A protein surface that mixes oily side chains, acidic groups and exposed strand backbone sets a binder a chemical problem: it must cover the nonpolar patches while replacing the hydrogen bonds that polar groups would otherwise make with water. Here that surface belongs to a nucleotidyltransferase from an unclassified Synechococcus, possibly a single domain of it, and the binder is a 73-residue miniprotein. None of these binders was made or assayed, so every structure and binding effect is a prediction.

Target sequence: MAMASPPSNSNTVAEIRERKLQRRLADLRDSAERLVVGCPGGSLWLFGSLARGDWDAYSDVDMLAIAATSEDAETLADAVFSHQVADDVLALSTTEWERLRCSQDPYWQAISRDALCLAKG

Starting binder: GVIVVFFRVGGGNVKVRIRPLDRRNLRLEIRIIYSPRRRVSRREARRIVREAIRKARRYRGLSVRLIRYTLRQ

In silico complex, binder last:
């Protein structure tokens, strides 16, 4: 009797968790790509525990909206927030983002290290 | 430069606009705009303001000297 190879599916807790993470990221990318179309030159980024991989089912979705002007970034962030794509949304001009990510502030240094680009317009 | 933050507290939406008033960020204007789904109590409004200020300090360094806020219901 030949032994069939088990399916490549995985059912360990870690494997189920990883599949859920990848599904969440794919959904976030899809949403971000649709929203960023309205903001030429804008971008949307994930940060926080979900971006680091140290998330749980109750973790917030933290996003950055970056655009050439503060006003455009705010409009993009408002769209992300009002469509309930993220729980916390920060809006920054490109200039302010560069200043903050190059600063000595540990909070912004951590965001700069962790941020994952989801979409660019 | 300006930082704007959107988040939810107490069943409502909060927008915080953090603007430096001088070049060294010794003075900041923090403007809080809250849009509740229902009317909130005075106590709930104070809690929302405290949370918004706490978030603002997280984003703009050590020296917060001036906080201005407006709650819209």
């Amino acid at each position: 009797m030949a032994m069939a190879s088990p399916p490549s599916n995985s059912n360990t807790v870690a494997e189920i968790r990883e599949r859920k993470l990848q599904r969440r990221l794919a959904d976030l990318r899809d949403s971000a790509e649709r929203l960023v179309v309205g903001c030429p030159g804008g971008s949307l980024w994930l940060f926080g525990s979900l971006a680091r991989g140290d998330w749980d089912a109750y973790s917030d979705v933290d996003m950055l909206a970056i655009a050439a002007t503060s006003e455009d970034a705010e409009t993009l962030a408002d769209a992300v927030f009002s469509h309930q794509v993220a729980d916390d949304v920060l809006a920054l001009s490109t200039t302010e983002w560069e200043r903050l990510r190059c600063s000595q502030d540990p909070y912004w240094q951590a965001i700069s290290r962790d941020a994952l680009c989801l979409a660019k317009g | 430069g300006v930082i704007v933050v959107f988040f939810r507290v107490g069943g409502g939406n909060v927008k915080v606009r953090i603007r430096p008033l001088d070049r060294r960020n010794l003075r900041l204007e923090i403007r809080i705009i809250y849009s509740p789904r229902r009317r909130v109590s005075r106590r709930e409004a104070r809690r929302i303001v405290r949370e918004a200020i706490r978030k603002a300090r997280r984003y703009r360094g050590l020296s917060v000297r001036l906080i201005r806020y407006t709650l819209r219901q």

In the starting model, the binder's first strand pairs with a target strand, V4 and F6 forming backbone hydrogen bonds with target A91 and V89. The binder's helix lies against target Y107 and W108. Each mutant is built from and compared with the running best, initially this starting design.

Binder F7 grazes target F81, D87 and D88, and R17 forms a salt bridge with target E74. In the binder's helix, R58 rests on target Y107 and Y59 on target L90, Y107 and W108. What does F7K/R17G/R58L/Y59F do?

Prediction: Predicted affinity decreases sharply, and the model cannot place the binder reliably. Glycine cannot form the salt bridge and tends to destabilize strands, which may contribute, but the four changes cannot be separated.

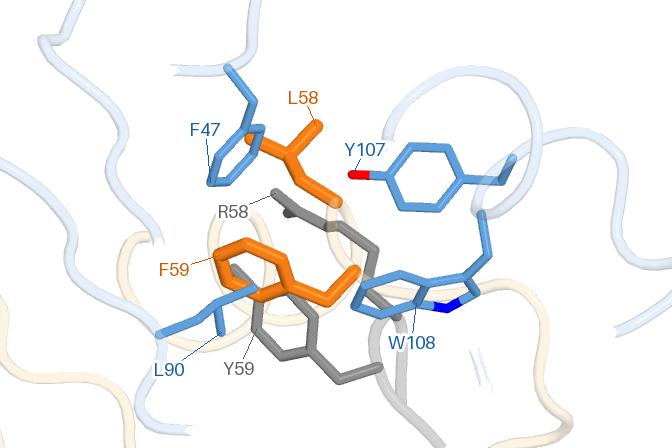
Y59F and R58L near target L90, Y107 and W108, with old side chains gray, new ones orange and target residues blue. Throughout, dashed lines are the polar contacts of just the one model drawn; the text goes by what most predictions agree on, which may be fewer bonds.

Binder F6 lies against target E74, A77, D78 and F81, while Y59 spans target L90, Y107 and W108. How does F6Y/Y59W fare?

Prediction: There is a decrease in predicted affinity. Y6 hydrogen-bonds to the backbone of target E74, W59 keeps the tyrosine's partners, and binder K15 now leans on E74. These contacts do not explain the loss, though burying a hydroxyl or fitting a larger ring could carry a cost.

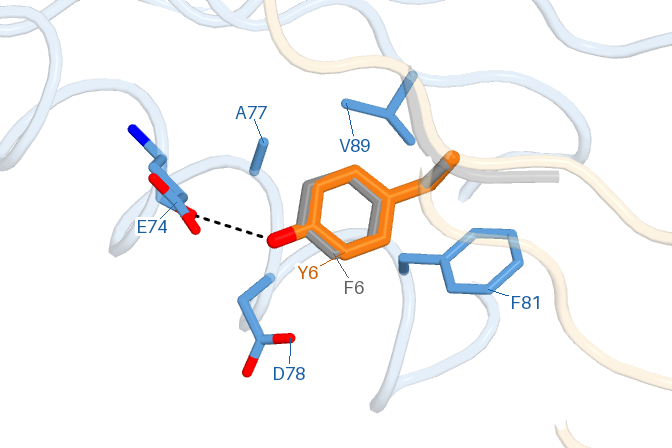
F6Y among target E74, A77, D78, F81 and V89.

Binder V2 skims target S70, A91 and E96. V4 touches target E74 and pairs with the backbone of A91. What follows from V2L/V4I?

Prediction: Predicted affinity increases, and this mutant becomes the running best. I4 keeps the same contacts, and L2 also brushes target L92. An extra carbon at each position may fill the interface better, with isoleucine preserving the β-branching that suits a strand. Either change could be responsible.

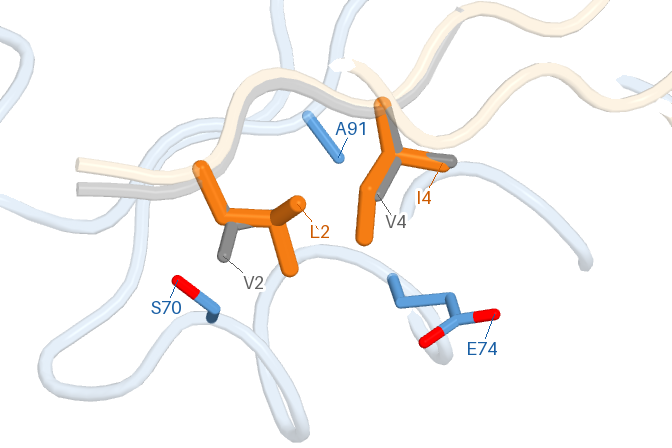
V4I and V2L beside target S70, E74 and A91.

Binder R58 leans on target Y107. Y59 contacts target L90, Y107 and W108, and its backbone hydrogen-bonds to W108. What is the effect of R58M/Y59M?

Prediction: Predicted affinity is essentially unchanged, so the running best stays. The methionines reproduce all those contacts, suggesting that this patch needs nonpolar bulk more than a charge or an aromatic ring.

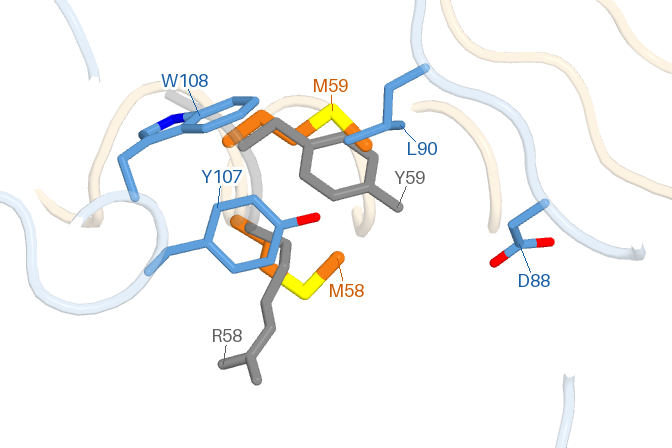
Y59M and R58M with target D88, L90, Y107 and W108.

Binder R8 lies on target F81 and hydrogen-bonds to the backbone of F81 and A86. F7 lightly touches target F81, D87 and D88, R17 pairs with target E74, and R58 meets target Y107. What about F7H/R8V/R17K/R58I?

Prediction: A large decrease in predicted affinity leaves no dependable model of the complex. Valine's side chain cannot donate arginine's hydrogen bonds, which is one plausible cause among several.

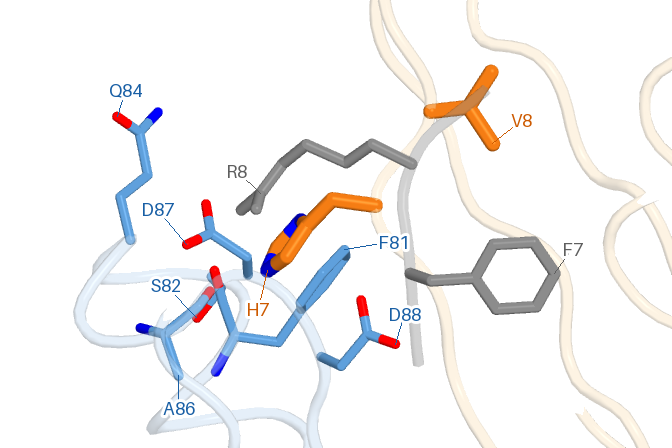
F7H and R8V, overlaid on the earlier pose, near target F81, A86, D87 and D88.

Binder I3 nestles against target L92 and L100, and Y59 against target L90, Y107 and W108. F7 skirts target F81, D87 and D88, and N25 just reaches target R99. How does I3N/F7R/N25E/Y59M compare?

Prediction: Predicted affinity decreases greatly, with the binder's position left uncertain. Y59M was tolerated earlier alongside R58M, so suspicion falls on the other changes. A polar asparagine facing leucines is a likely mismatch.

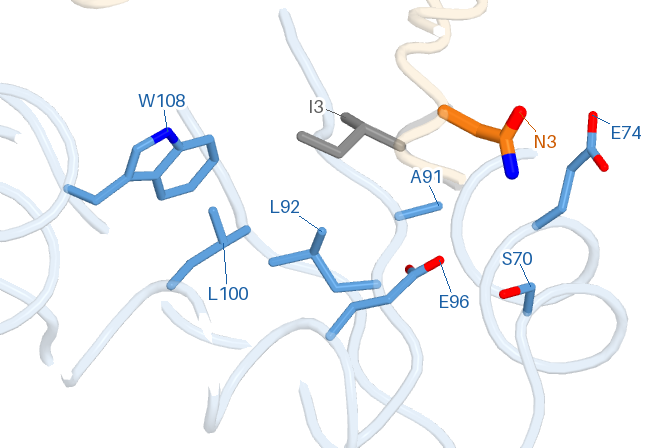
I3N near target L92, E96, L100 and W108.

Binder I4 sits against target E74 while pairing with A91, and R58 covers target Y107. What happens with I4D/R58E?

Prediction: No credible complex emerges, and the decrease in predicted affinity is steep. Aspartate would put a negative charge beside target E74, and it is also a poor strand former. The glutamate may add to the penalty on this acidic target.

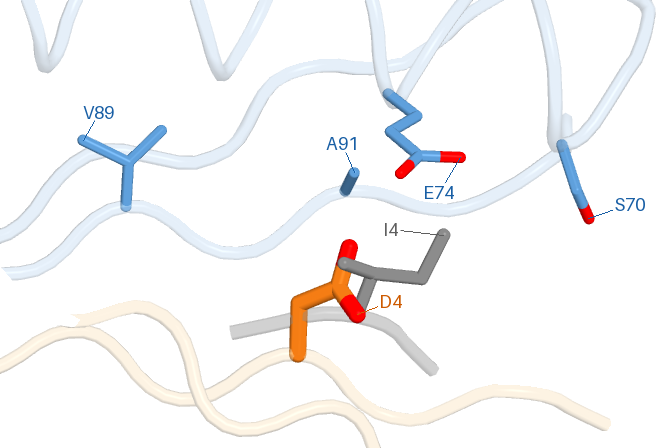
I4D, overlaid on the earlier pose, with target S70, E74, V89 and A91.

Binder I33 has no lasting contact with the target. R60 forms a salt bridge with target E96 but also lies close to the positive R99. Where does I33T/R60M leave the design?

Prediction: Predicted affinity holds about level, and the changes are not kept. Neither new residue engages the target steadily. Losing the attraction to E96 may be offset by relief from the repulsion of R99.

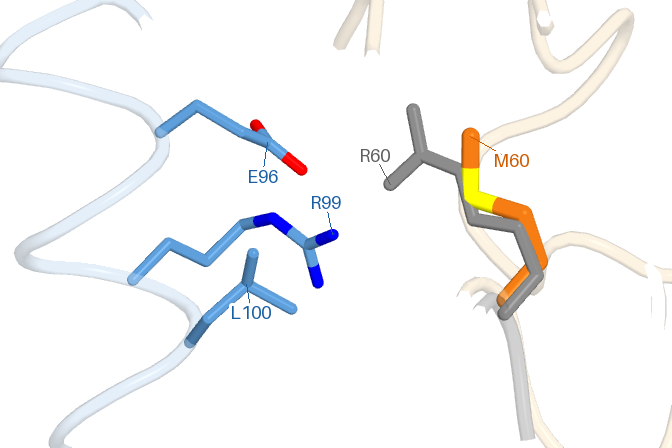
R60M near target E96, R99 and L100.

Binder I3 reaches target L92 and L100, while F7 makes glancing contact with target F81, D87 and D88. What does I3V/F7Y bring?

Prediction: It brings a large decrease in predicted affinity. V3 keeps L92 but loses L100, and Y7 touches the same residues as lightly as before. Valine probably leaves the hydrophobic patch underfilled, although the added hydroxyl at position 7 could also matter.

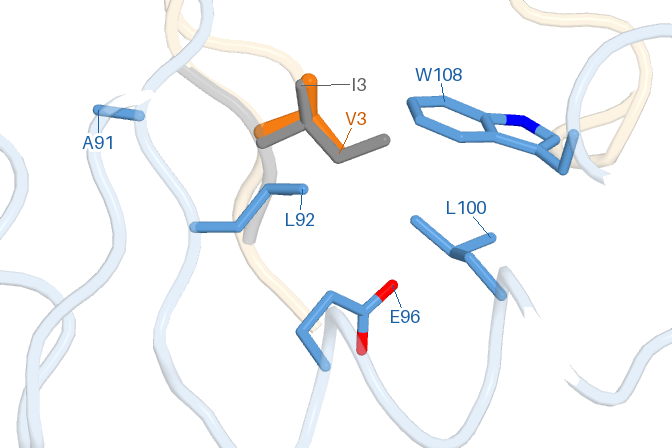
I3V with target L92, L100 and W108.

Binder I3 contacts target L92 and L100, and the F6 ring lies among target E74, A77, D78 and F81. How does I3M/F6E perform?

Prediction: Predicted affinity decreases severely, and the model settles on no trustworthy arrangement. Methionine remains nonpolar, so the likelier cause is the glutamate, which replaces a ring with a negative charge between target E74 and D78.

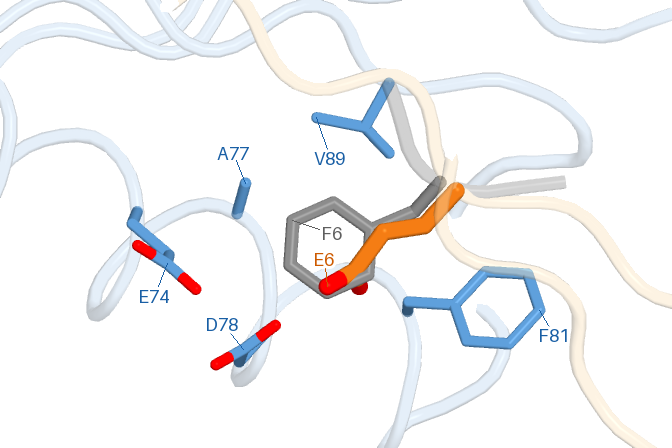
F6E among target E74, A77, D78 and F81.

Binder L2 brushes target S70, A91, L92 and E96, and I3 meets target L92 and L100. Y59 covers target L90, Y107 and W108, and R60 pairs with target E96. What results from L2A/I3G/Y59I/R60Q?

Prediction: Predicted affinity decreases by a wide margin. A2 only grazes E96, G3 loses steady contact, and binder G1 loses its backbone hydrogen bond to E96. I59 shifts toward target D88, its backbone bonding to Y107 instead of W108, and Q60 meets L90. Removing so much nonpolar bulk seems to loosen this end of the interface.

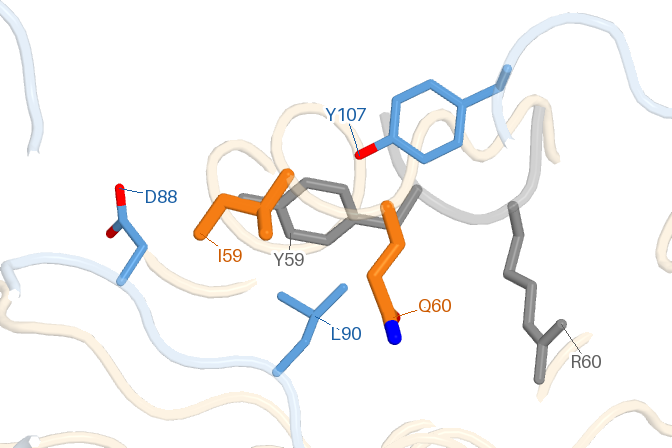
Y59I and R60Q near target D88, L90 and Y107, with the old binder overlaid on the new pose.

Binder F6 and R8 both lie on target F81, with R8 also bonding to the target backbone. Y59 touches target L90, Y107 and W108, and R60 pairs with target E96. What is the outcome of F6L/R8N/Y59V/R60Y?

Prediction: Again predicted affinity decreases heavily. L6 only skims target F81 and D88 and no longer pairs with V89, N8 disengages, and binder I3 loses target L100. V59 gives up W108, which Y60 now touches. The smaller side chains apparently cannot hold the strand in place.

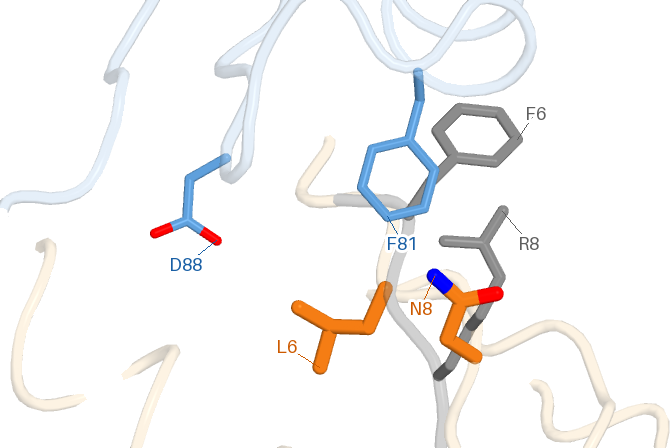
F6L and R8N near target F81 and D88, with the old binder overlaid on the new pose.

Binder L2 lies lightly near target A91 and L92, I4 on target E74, F6 on target E74, A77, D78 and F81, and R58 on target Y107. What does L2I/I4F/F6I/R58I do?

Prediction: The decrease in predicted affinity is large. F4 adds contact with target S70 and A91 and I58 keeps Y107, but I2 loses L92 and I6 loses E74. Binder R8 also loses its hydrogen bonds, and Y59 parts from target W108. Moving the ring along the strand may shift the whole binder.

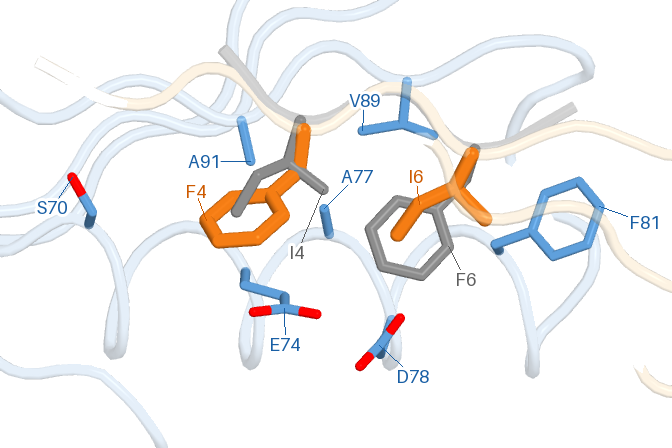
F6I and I4F with target S70, E74, A77, D78, F81 and A91.

Binder F7 lies at the fringe of target F81, D87 and D88, and R8 bonds to the backbone of target F81 and A86. K15 forms a salt bridge with target E74, and R58 rests on target Y107. What comes of F7E/R8L/K15H/R58Y?

Prediction: The binder cannot be docked with any certainty, and predicted affinity decreases drastically. Removing positive charges while adding a negative one near target D87 and D88 probably suits this acidic surface poorly.

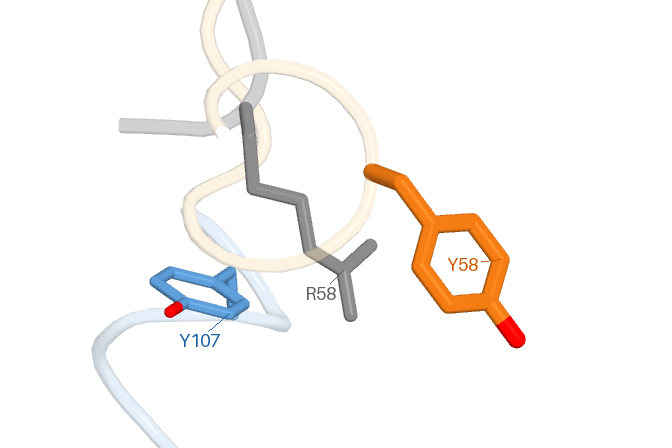
R58Y, overlaid on the earlier pose, beside target Y107.

Binder I3 touches target L92 and L100, and R58 touches target Y107. L62 and R72 make no sustained contact with the target. How does I3M/R58L/L62K/R72V fare?

Prediction: Predicted affinity increases, and the running best takes on all four changes. M3 keeps L92 and trades L100 for target W108, while L58 stays on Y107. Binder Y59 gives up its side-chain contact with W108 and gains a hydrogen bond to target D88. K62 and V72 remain out of contact.

Methionine's reach and leucine's nonpolar surface may improve the fit, though no change is isolated. I3M and R58L each appeared earlier in a mutant that fared badly, a reminder that a group's outcome need not apply to each member.

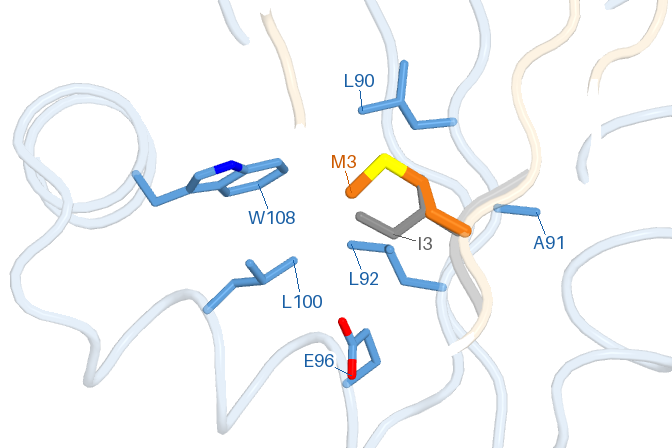
I3M with target L92, L100 and W108.

Binder G1 hydrogen-bonds through its backbone to target E96, and M3 contacts target L92 and W108. R8 and N13 both touch target F81, with R8 also bonding to the backbone of F81 and A86. What follows from G1K/M3T/R8K/N13Y?

Prediction: Predicted affinity decreases strongly. K1 lies on E96 but near the like-charged target R99, T3 makes only faint contacts, and binder F6 loses target E74. Y13 and K8 stay on F81, with K8 exchanging the backbone bonds for a salt bridge to target D87. That bridge evidently fails to offset the combined losses.

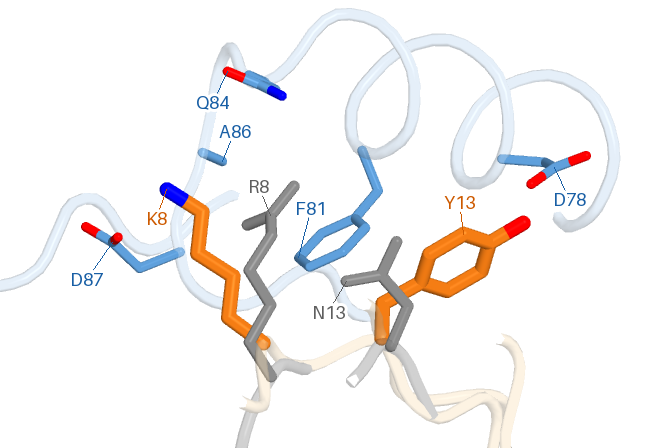
R8K and N13Y near target F81, A86 and D87.

Binder R8 grips the backbone of target F81 and A86, and L58 rests on target Y107. Y59 contacts target F47, L90 and Y107 and bonds to D88 and W108, while R60 pairs with target E96. What about R8M/L58Y/Y59H/R60D?

Prediction: With no reliable binding geometry, predicted affinity decreases steeply. Methionine cannot replace arginine's hydrogen bonds, histidine makes the nonpolar patch more polar, and aspartate may repel E96. Any of these could contribute.

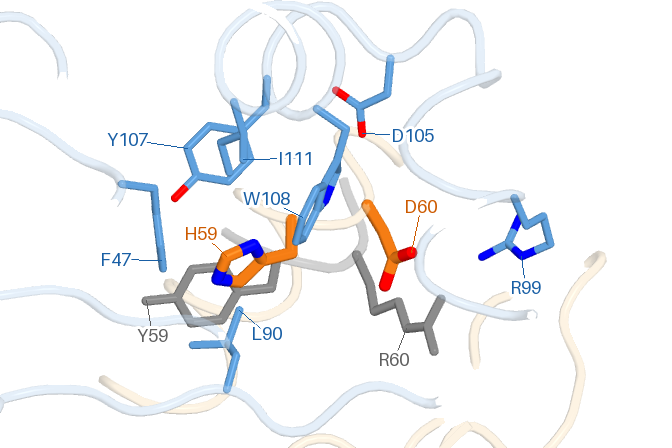
Y59H and R60D, overlaid on the earlier pose, near target F47, L90, R99, Y107 and W108.

The best design overall carries V2L/I3M/V4I/R58L/L62K/R72V. Its predicted affinity is far above that of the start, and its interface is modelled with confidence.

Final binder: GLMIVFFRVGGGNVKVRIRPLDRRNLRLEIRIIYSPRRRVSRREARRIVREAIRKARLYRGKSVRLIRYTLVQ

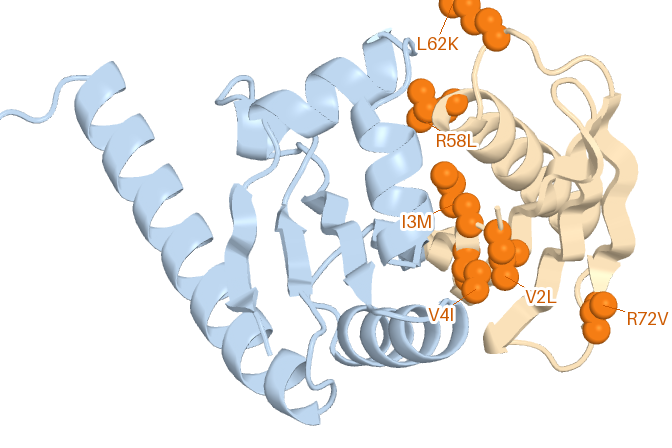
The final complex, with the target pale blue, the binder pale orange and side chains that differ from the start as orange spheres.

The predictions favor a binder strand that pairs with target V89 and A91 and carries substantial nonpolar side chains: methionine or isoleucine at position 3 against target L92, isoleucine at 4, valine at 5 against target L90, and phenylalanine at 6 against target A77 and F81. They also favor arginine at 8, reaching the backbone of target F81 and A86. The best design retains F7, and its K15 and R17 pair with target E74 and K55 with target D88, though none of these was changed alone.

On the binder's helix, the predictions favor leucine at 58 against target Y107 and tyrosine at 59 against target L90 and Y107. Methionine is tolerated at both positions, and the salt bridge from binder position 60 appears dispensable. The changes to avoid, judging from mutants that combined several, are acidic residues facing the target's acids, small or polar residues at position 3, and replacement of binder F6 or R8.